Fitting a minibinder to a nuclear transport factor 2 family protein

The chemical problem at this site is to cover greasy side chains while satisfying the charges and exposed backbone around them. Our target, a nuclear transport factor 2 family protein from Sneathiella, presents this mixture across helices, strands and loops. The structures and binding outcomes that follow are all predictions, with no experiment behind them.

Here is the target: MKATPSEETCKQYISFFENLSPETVSDLDQLTTENLYFEDPFNRLQSRSKVIELFSTMFDHLEKPKFSVNTVFWDDEKQSAVLKWEFDATSKKLGAVHIRGVSELLFNENGLIHTHVDYWDSSLYFFEKIPVLGTLIRWIKRPLRLS

And here is our 94-residue starting binder: MSRRERTRAVYAEQNAEYLRNGEEEQVLLFAAGKFFFGFDPEEVEEYLREVLRRAREAGDRELYEKARATLKRVKELFRILERLDRRRRRRRRS

Predicted starting complex, target first:
């Protein structure tokens, strides 16, 4: 069974992220559209060159960033993929960082990614780590979690 | 154009867009996230100062006032976060 262009791009995109380095960030050019939309909890960018800048600056602030994609869910009808991943790095501010997240990817008719949306809990993985603030966030969330 | 200048341009434009859309809280969330990602607070504040410069040059008074007000809020946020971060660092060393 032959992989579609979108399936082949998705495979290459996973490899791109799992091997991401300052020298390879520009390889995004080969996998995505120029008007790539990227979203995560903090950013909404509508330009591949801006997304490359976002990924490049990660290396200025995080040591040994490592993405591991564990599961891929594919939707043939919508030409979309959902990646379940884990991210590990060392932050000068927070120490060890571990984030579990999901990426939604949408492909155009030529198999290039035009949309990448990251879903992960910024309060759980960042803000709750700060003393006082983390305690306050957990206190606010207790009624909603019923725990 | 240096990487720092490119980054400033990217994030200034993003923050301006948030402000134009009435999403001032998203700018604060962005700033907090960058603080914890290890960005220098002064650099993050500079993104809004760039918005101020662009708004002034364009004669966009509404954006200018939104950016000025939001910059004040970001500075206050960073004073709080810096104090909390110093407490966390002391606990780590003890």
């Amino acid at each position: 069974m032959k992989a579609t262009p979108s399936e082949e791009t998705c495979k290459q995109y996973i490899s791109f992220f799992e091997n991401l380095s300052p020298e390879t960030v520009s390889d995004l050019d080969q996998l995505t559209t120029e008007n790539l939309y990227f979203e995560d909890p903090f950013n909404r960018l509508q330009s591949r060159s801006k997304v490359i800048e976002l990924f490049s600056t990660m290396f200025d602030h995080l040591e040994k960033p490592k993405f591991s994609v564990n599961t891929v869910f594919w939707d043939d009808e919508k030409q979309s993929a959902v990646l379940k991943w884990e991210f590990d790095a060392t932050s000068k501010k927070l120490g060890a960082v571990h984030i579990r997240g999901v990426s939604e990817l949408l492909f155009n008719e030529n198999g290039l990614i035009h949309t990448h949306v990251d879903y992960w809990d910024s309060s759980l993985y960042f803000f709750e780590k700060i003393p006082v603030l983390g305690t306050l966030i957990r206190w606010i969330k207790r009624p909603l979690r019923l725990s | 154009m240096s990487r720092r200048e490119r980054t400033r341009a990217v994030y200034a434009e993003q923050n301006a867009e948030y402000l134009r859309n009435g999403e001032e809280e998203q700018v604060l969330l962005f700033a907090a996230g960058k603080f914890f990602f290890g960005f220098d607070p002064e650099e993050v504040e500079e993104y809004l100062r760039e918005v101020l410069r662009r708004a002034r040059e364009a004669g966009d008074r509404e954006l200018y006032e939104k950016a000025r007000a939001t910059l004040k809020r970001v500075k206050e946020l960073f004073r709080i976060l810096e104090r909390l971060d110093r407490r966390r660092r002391r606990r780590r060393r003890s």

Each design makes its changes to the parent sequence, meaning the best binder so far. Since changes arrive in groups, any explanation is an inference.

1. Versus the parent sequence, R3N/E13V/E23S is predicted to bind much worse. The binder's Arg3 and Glu23 give up salt bridges to the target's Asp60 and Arg44, and none of the new side chains holds a steady contact. The binder shifts, plausibly because those charge pairs help position it.

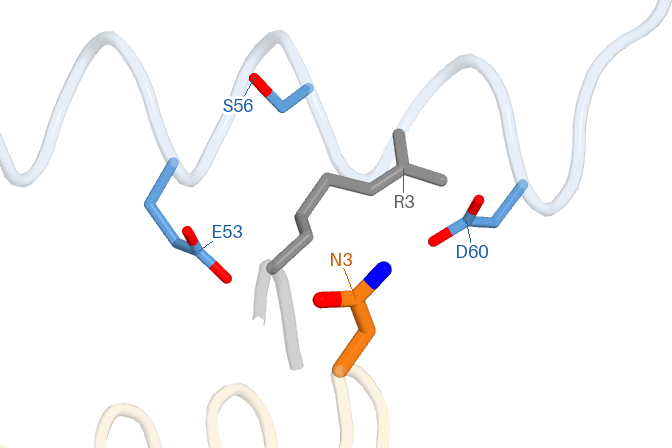
R3N beside the target's Glu53, Ser56 and Asp60, with the old side chain gray, the new one orange and target residues blue. In every panel, a dashed line is a polar contact in that particular model; the discussion ignores those that don't recur across predictions.

2. In our computational screen, Y18K/K72E/L84I weakens binding sharply. No reliable placement emerges. In the parent, Tyr18 lies against the target's Arg44 and Leu84 against its Val132. Lysine at 18 would put a positive charge beside that arginine, one possible cause.

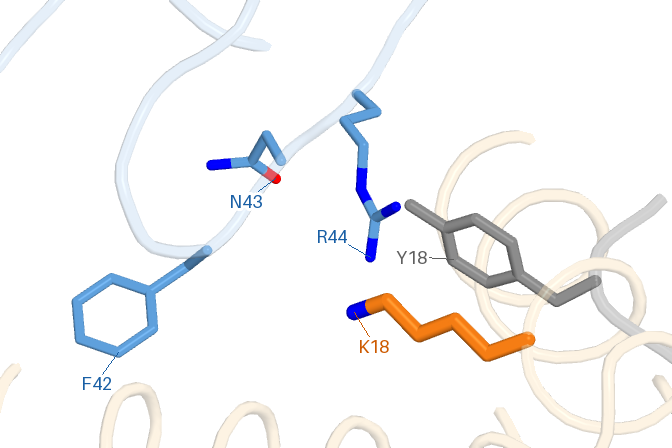
Y18K with the target's Phe42, Asn43 and Arg44.

3. Computationally, the binder carrying Y18F/F36L/F37M compares favorably with the parent sequence, and replaces it. Phe18 loses tyrosine's hydrogen bonds but keeps a ring against the target's Arg44. Leu36 retains the target's Leu94, Phe127 and Ile130 and adds Phe126, while Met37 settles by its His61 and Leu62. More flexible side chains may suit this hydrophobic patch better than two rigid rings.

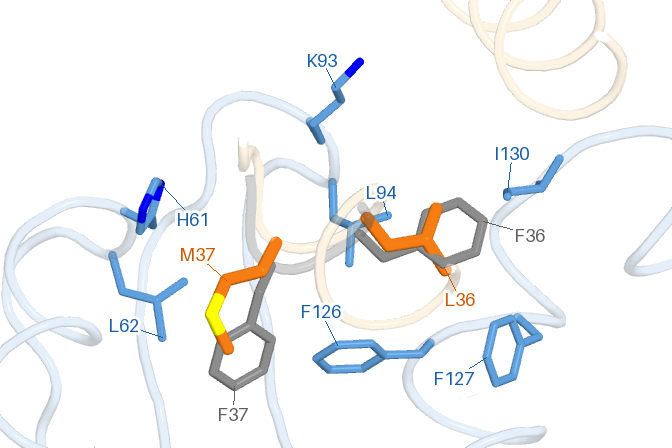
F36L/F37M among the target's His61, Leu62, Leu94, Phe126, Phe127 and Ile130.

4. Against this parent, V10I/Y11F is predicted to bind better, and we carry it forward. The partners stay the same: the target's Lys50 and Glu53 for position 10, its Leu54 for position 11. An extra carbon and the removal of a hydroxyl may give a snugger, less polar fit.

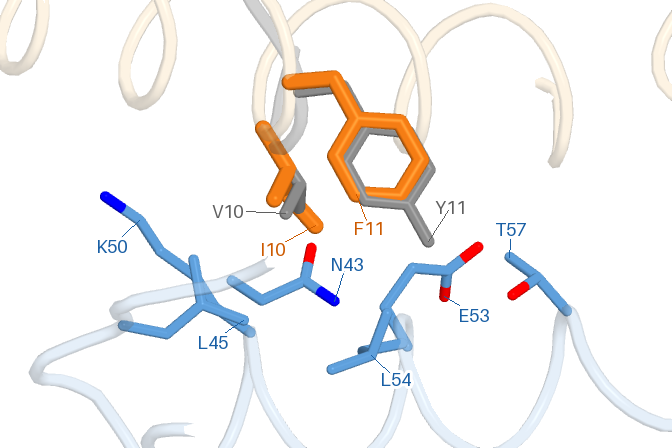
V10I/Y11F facing the target's Lys50, Glu53 and Leu54.

5. Our screen predicts that Q14R/A32Q/L36F/G38D greatly weakens binding. The model cannot place this binder with confidence. The parent's Gln14 hydrogen-bonds to the target's Asn43 and Arg44 backbone, and its Ala32 sits against the target's Phe127. Larger polar replacements might fit neither spot, whereas the starting binder already accommodates Phe36.

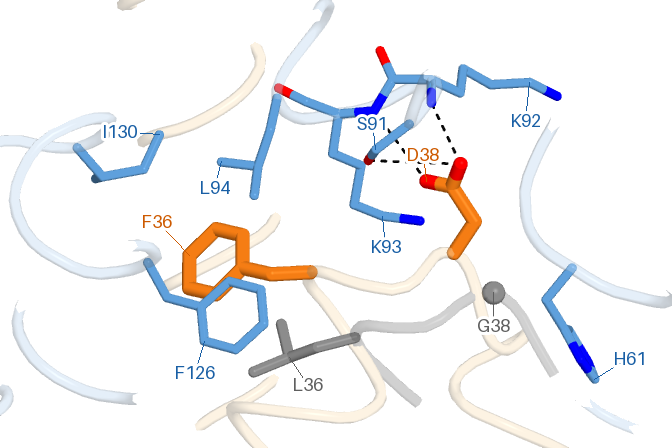
L36F/G38D near the target's His61, Lys93, Leu94 and Phe126.

6. Computationally, F11Q/Q14L/F35W/R91V compares very unfavorably with the parent sequence. Its position on the target is uncertain too. The changes reverse the chemistry on the binder's first helix: a polar amide replaces the ring touching the target's Leu54, and leucine cannot make Gln14's side-chain hydrogen bonds.

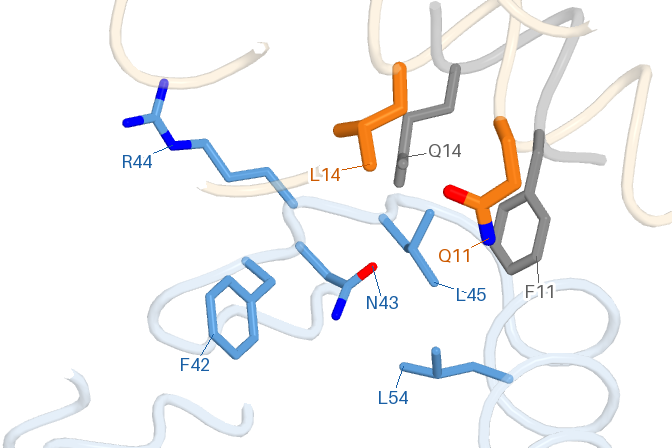
F11Q/Q14L with the target's Asn43, Arg44 and Leu54.

7. Relative to the parent, F30I/R88D is expected to bind far worse. Ile30 gains contact with the target's Phe42, but Asp88 drops arginine's hydrogen bond to the target's Lys93 backbone. The binder's Asp85 also loses its salt bridge to that lysine, so this edge may be loosening.

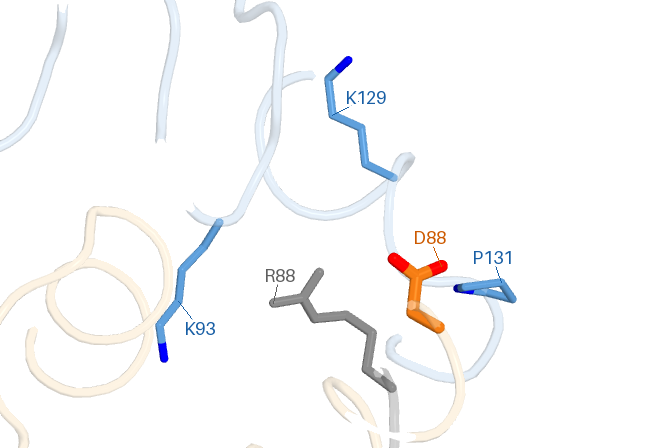
R88D near the target's Lys93, Lys129 and Pro131.

8. In the screen, T7L/G33A/F39V/R68L strengthens predicted binding, giving us a new parent. Leu7 rests on the target's Glu53 and Thr57, where threonine only grazes the latter. Ala33 puts a methyl against the target's Phe42 and Phe126, and alanine also favors a helix more than glycine does. Val39 keeps contact with the target's His61, and Leu68 has no steady partner. Fuller nonpolar packing is a reasonable explanation.

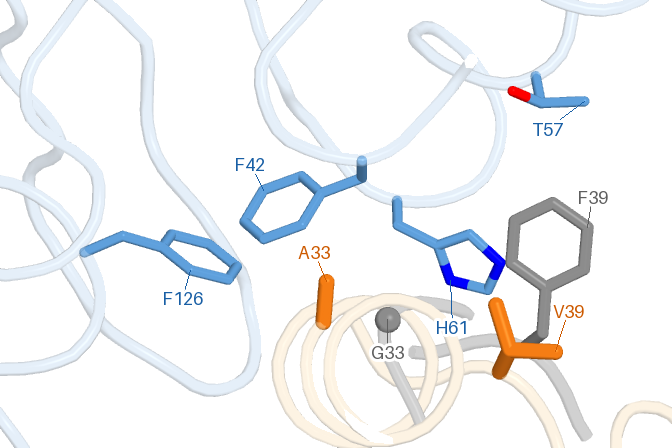
G33A/F39V beside the target's Phe42, Thr57, His61 and Phe126.

9. By computation, the binder with L29P/L36I/G38D falls far behind the parent sequence. Ile36 keeps leucine's partners, and Asp38 even gains a salt bridge to the target's Lys93. But position 29 leaves the target's Phe127 and Ile140 for Phe42, and proline, lacking a backbone NH, may distort the binder's second helix.

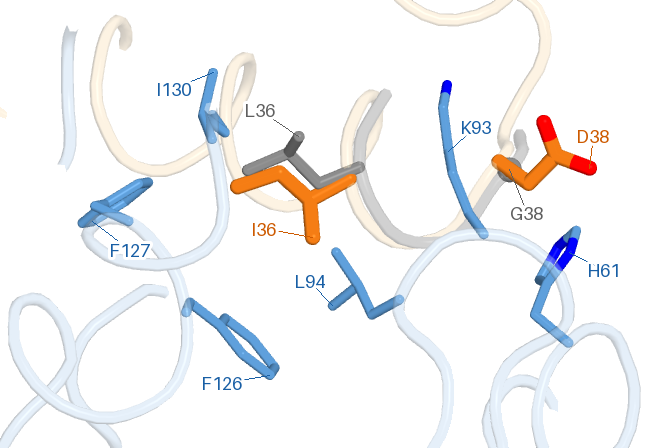
L36I/G38D with the target's Lys93, Leu94, Phe126, Phe127 and Ile130.

10. Versus the parent sequence, G38S/R73Q/I80M is predicted to bind worse. The binder's Arg73 hydrogen-bonds to the target backbone at Trp139 and Arg142 and lies along Leu144, whereas the shorter glutamine engages only Ile140. Met80 adds the target's Leu136 and Ser38 merely brushes the surface, apparently too little to compensate.

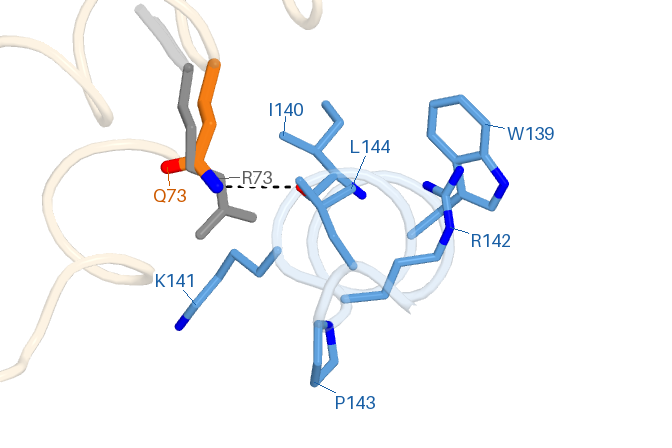
R73Q along the target's Trp139 through Leu144.

11. Our calculations have E24R/F35Q/R88K weakening binding severely. They yield no trustworthy complex. In the parent, Phe35 and Arg88 both hold the target's Lys93, and Glu24 touches its Leu144. Losing the ring against that lysine could matter, as could adding positive charge near the target's arginine-bearing tail.

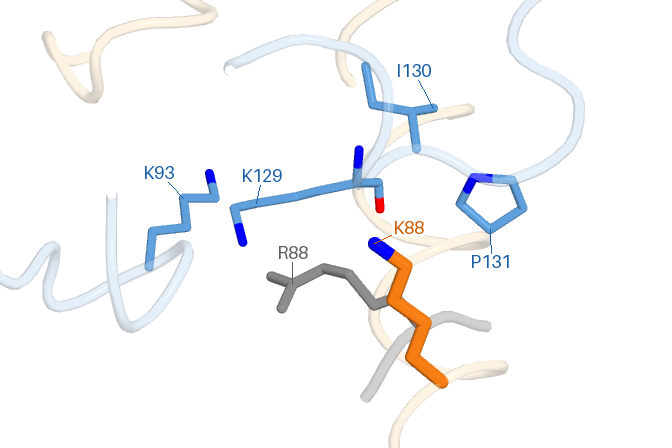
R88K, laid onto the parent's pose, near the target's Lys93, Lys129, Ile130 and Pro131.

12. Computationally, E13A/Q14E/L28V/R73E compares unfavorably with the parent. Ala13 forfeits a salt bridge to the target's Lys50, and Glu14 loses the hydrogen bond to its Asn43. Val28 no longer reaches the target's Trp139, and Glu73 finds no steady partner. Any of these losses could contribute.

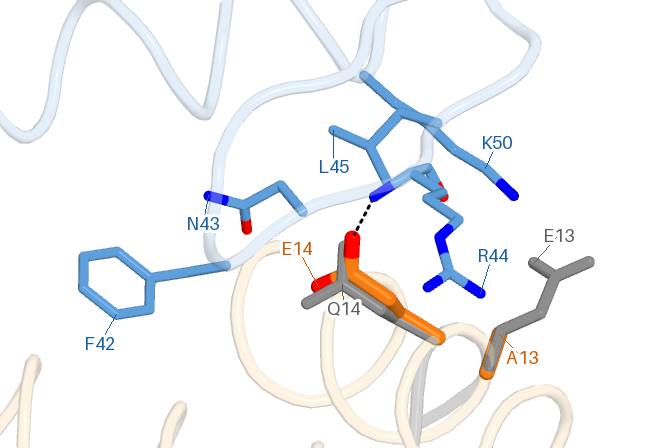
Q14E/E13A beside the target's Asn43, Arg44, Leu45 and Lys50.

13. Against the parent sequence, L7E/E24H/E76Q is expected to bind much worse. His24 gains hydrogen bonds to the target backbone at Ile140 and Arg142, and Gln76 stays on its Trp139. Glu7, however, brings a negative charge close to the target's Glu53 and Asp60, making repulsion the leading suspect.

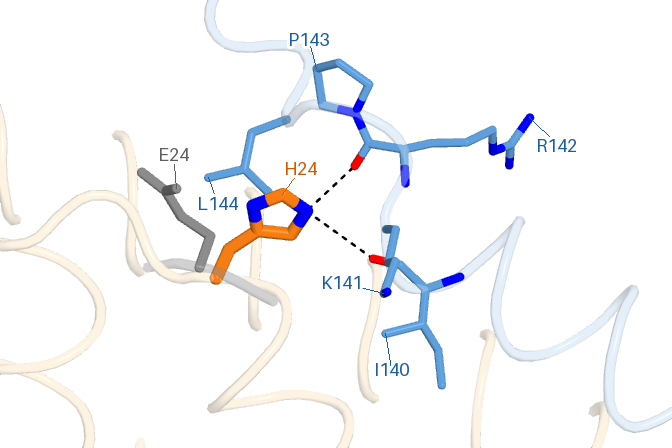
E24H alongside the target's Ile140 through Leu144.

14. In our screen, L28M/L29I leaves predicted binding about unchanged, so we keep the parent. Met28 lets go of the target's Trp139 and Ile140, and Ile29 trades its Phe127 and Ile140 for Phe42. The binder's Arg73 also loses its hydrogen bonds. The contacts do not explain why this costs so little, which cautions us against calling any of them essential.

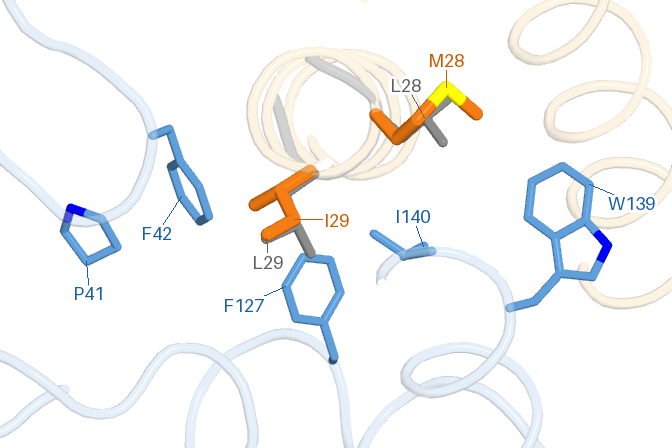
L28M/L29I with the target's Phe42, Phe127, Trp139 and Ile140.

15. Computationally, the binder carrying F35Y/R88K performs comparably to the parent sequence, which stays. Tyr35 preserves phenylalanine's contacts with the target's Lys93. Lys88 loses its hydrogen bond there, while the binder's Asp85 regains its salt bridge. Since R88K is tolerated here, suspicion in design 11 moves toward E24R or F35Q.

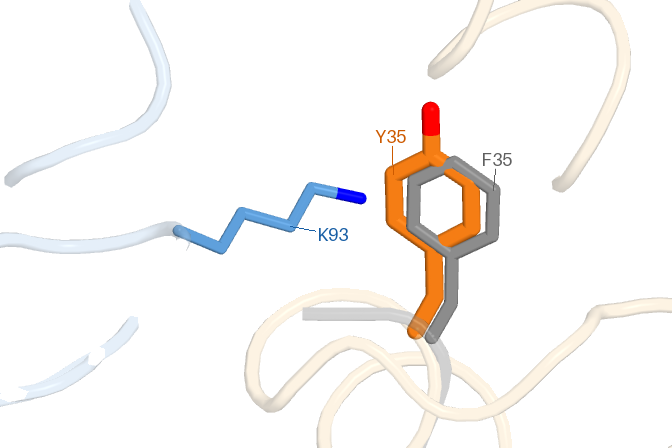
F35Y beside the target's Lys93.

16. Versus the parent, I10A/V51I is predicted to bind far worse. The binder's Ile10 spans the target's Leu45, Lys50 and Glu53, but alanine reaches only Lys50. Position 51 has no steady target contact either way, so a gap at 10 is the likelier cause, though an effect within the binder remains possible.

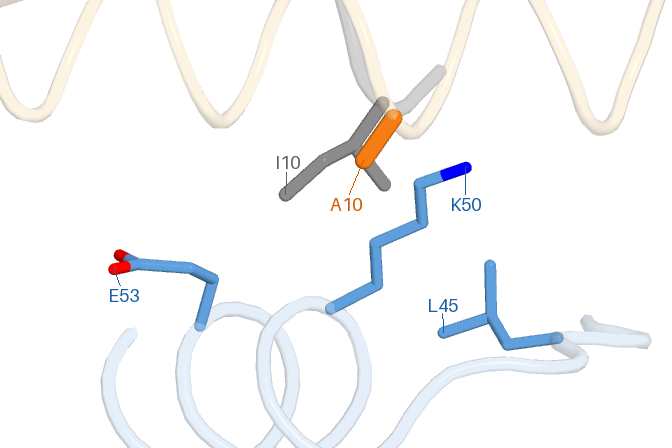
I10A facing the target's Leu45, Lys50 and Glu53.

17. Our screen predicts that L29K/G38E/A69V/R73D weakens binding greatly. Asp73 gains a salt bridge to the target's Arg145 but loses arginine's backbone hydrogen bonds. Val69 leaves the target's Leu144, and Glu38 leans on its Lys93. Lys29 puts a charge by the target's Phe42, probably a poor match for that greasy surface.

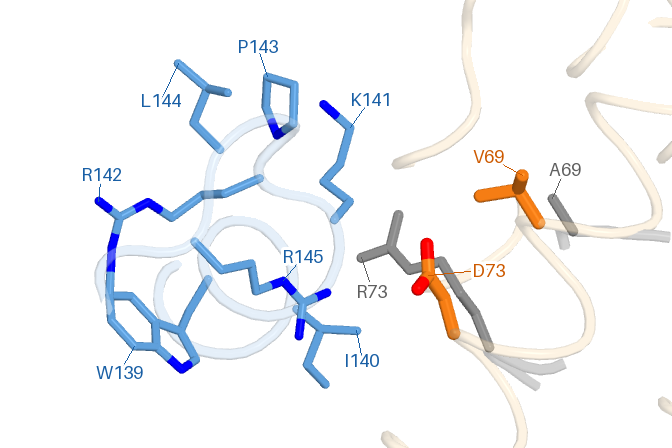
R73D/A69V along the target's Trp139 through Arg145.

The best binder overall is design 8, which carries the changes from designs 3 and 4 as well. It is predicted to bind far better than the start, with a confidently modelled interface.

Its sequence is: MSRRERLRAIFAEQNAEFLRNGEEEQVLLFAAAKFLMGVDPEEVEEYLREVLRRAREAGDRELYEKALATLKRVKELFRILERLDRRRRRRRRS

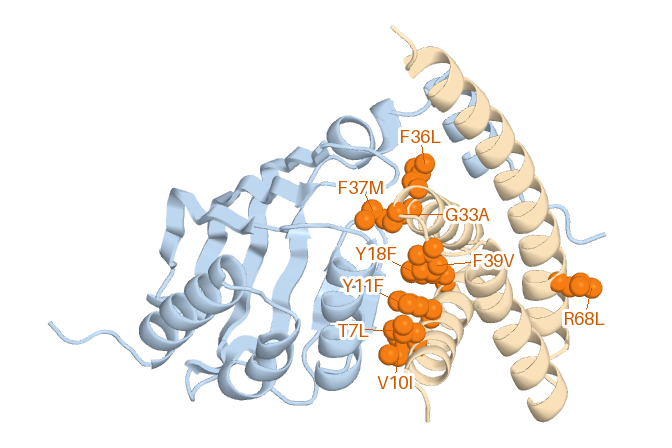
The final complex, with the target pale blue, the binder pale orange and side chains that differ from the start as orange spheres.

So what does this target want? The predictions favor a nonpolar center: the binder's Ala32, Ala33, Leu36 and Met37 against the target's Phe42, Leu62, Leu94, Phe126, Phe127 and Ile130, with leucine or isoleucine at binder position 29. They also favor the binder's Leu7, Ile10 and Phe11 over the target helix from Lys50 to Thr57, and rings at binder positions 18 and 35 against the target's Arg44 and Lys93.

Around that center, the favored binder keeps Gln14 for hydrogen bonding, and Arg3, Glu13 and Glu23 paired with the target's Asp60, Lys50 and Arg44. Its last helix covers the target's Trp139, with Arg73 reaching the nearby backbone.

The predictions argue against an acid at binder position 7, a tiny side chain at 10, proline or lysine at 29, and replacing Gly38, although each is tested only alongside other changes. A new salt bridge or hydrogen bond is no guarantee of better predicted binding when the surrounding fit suffers.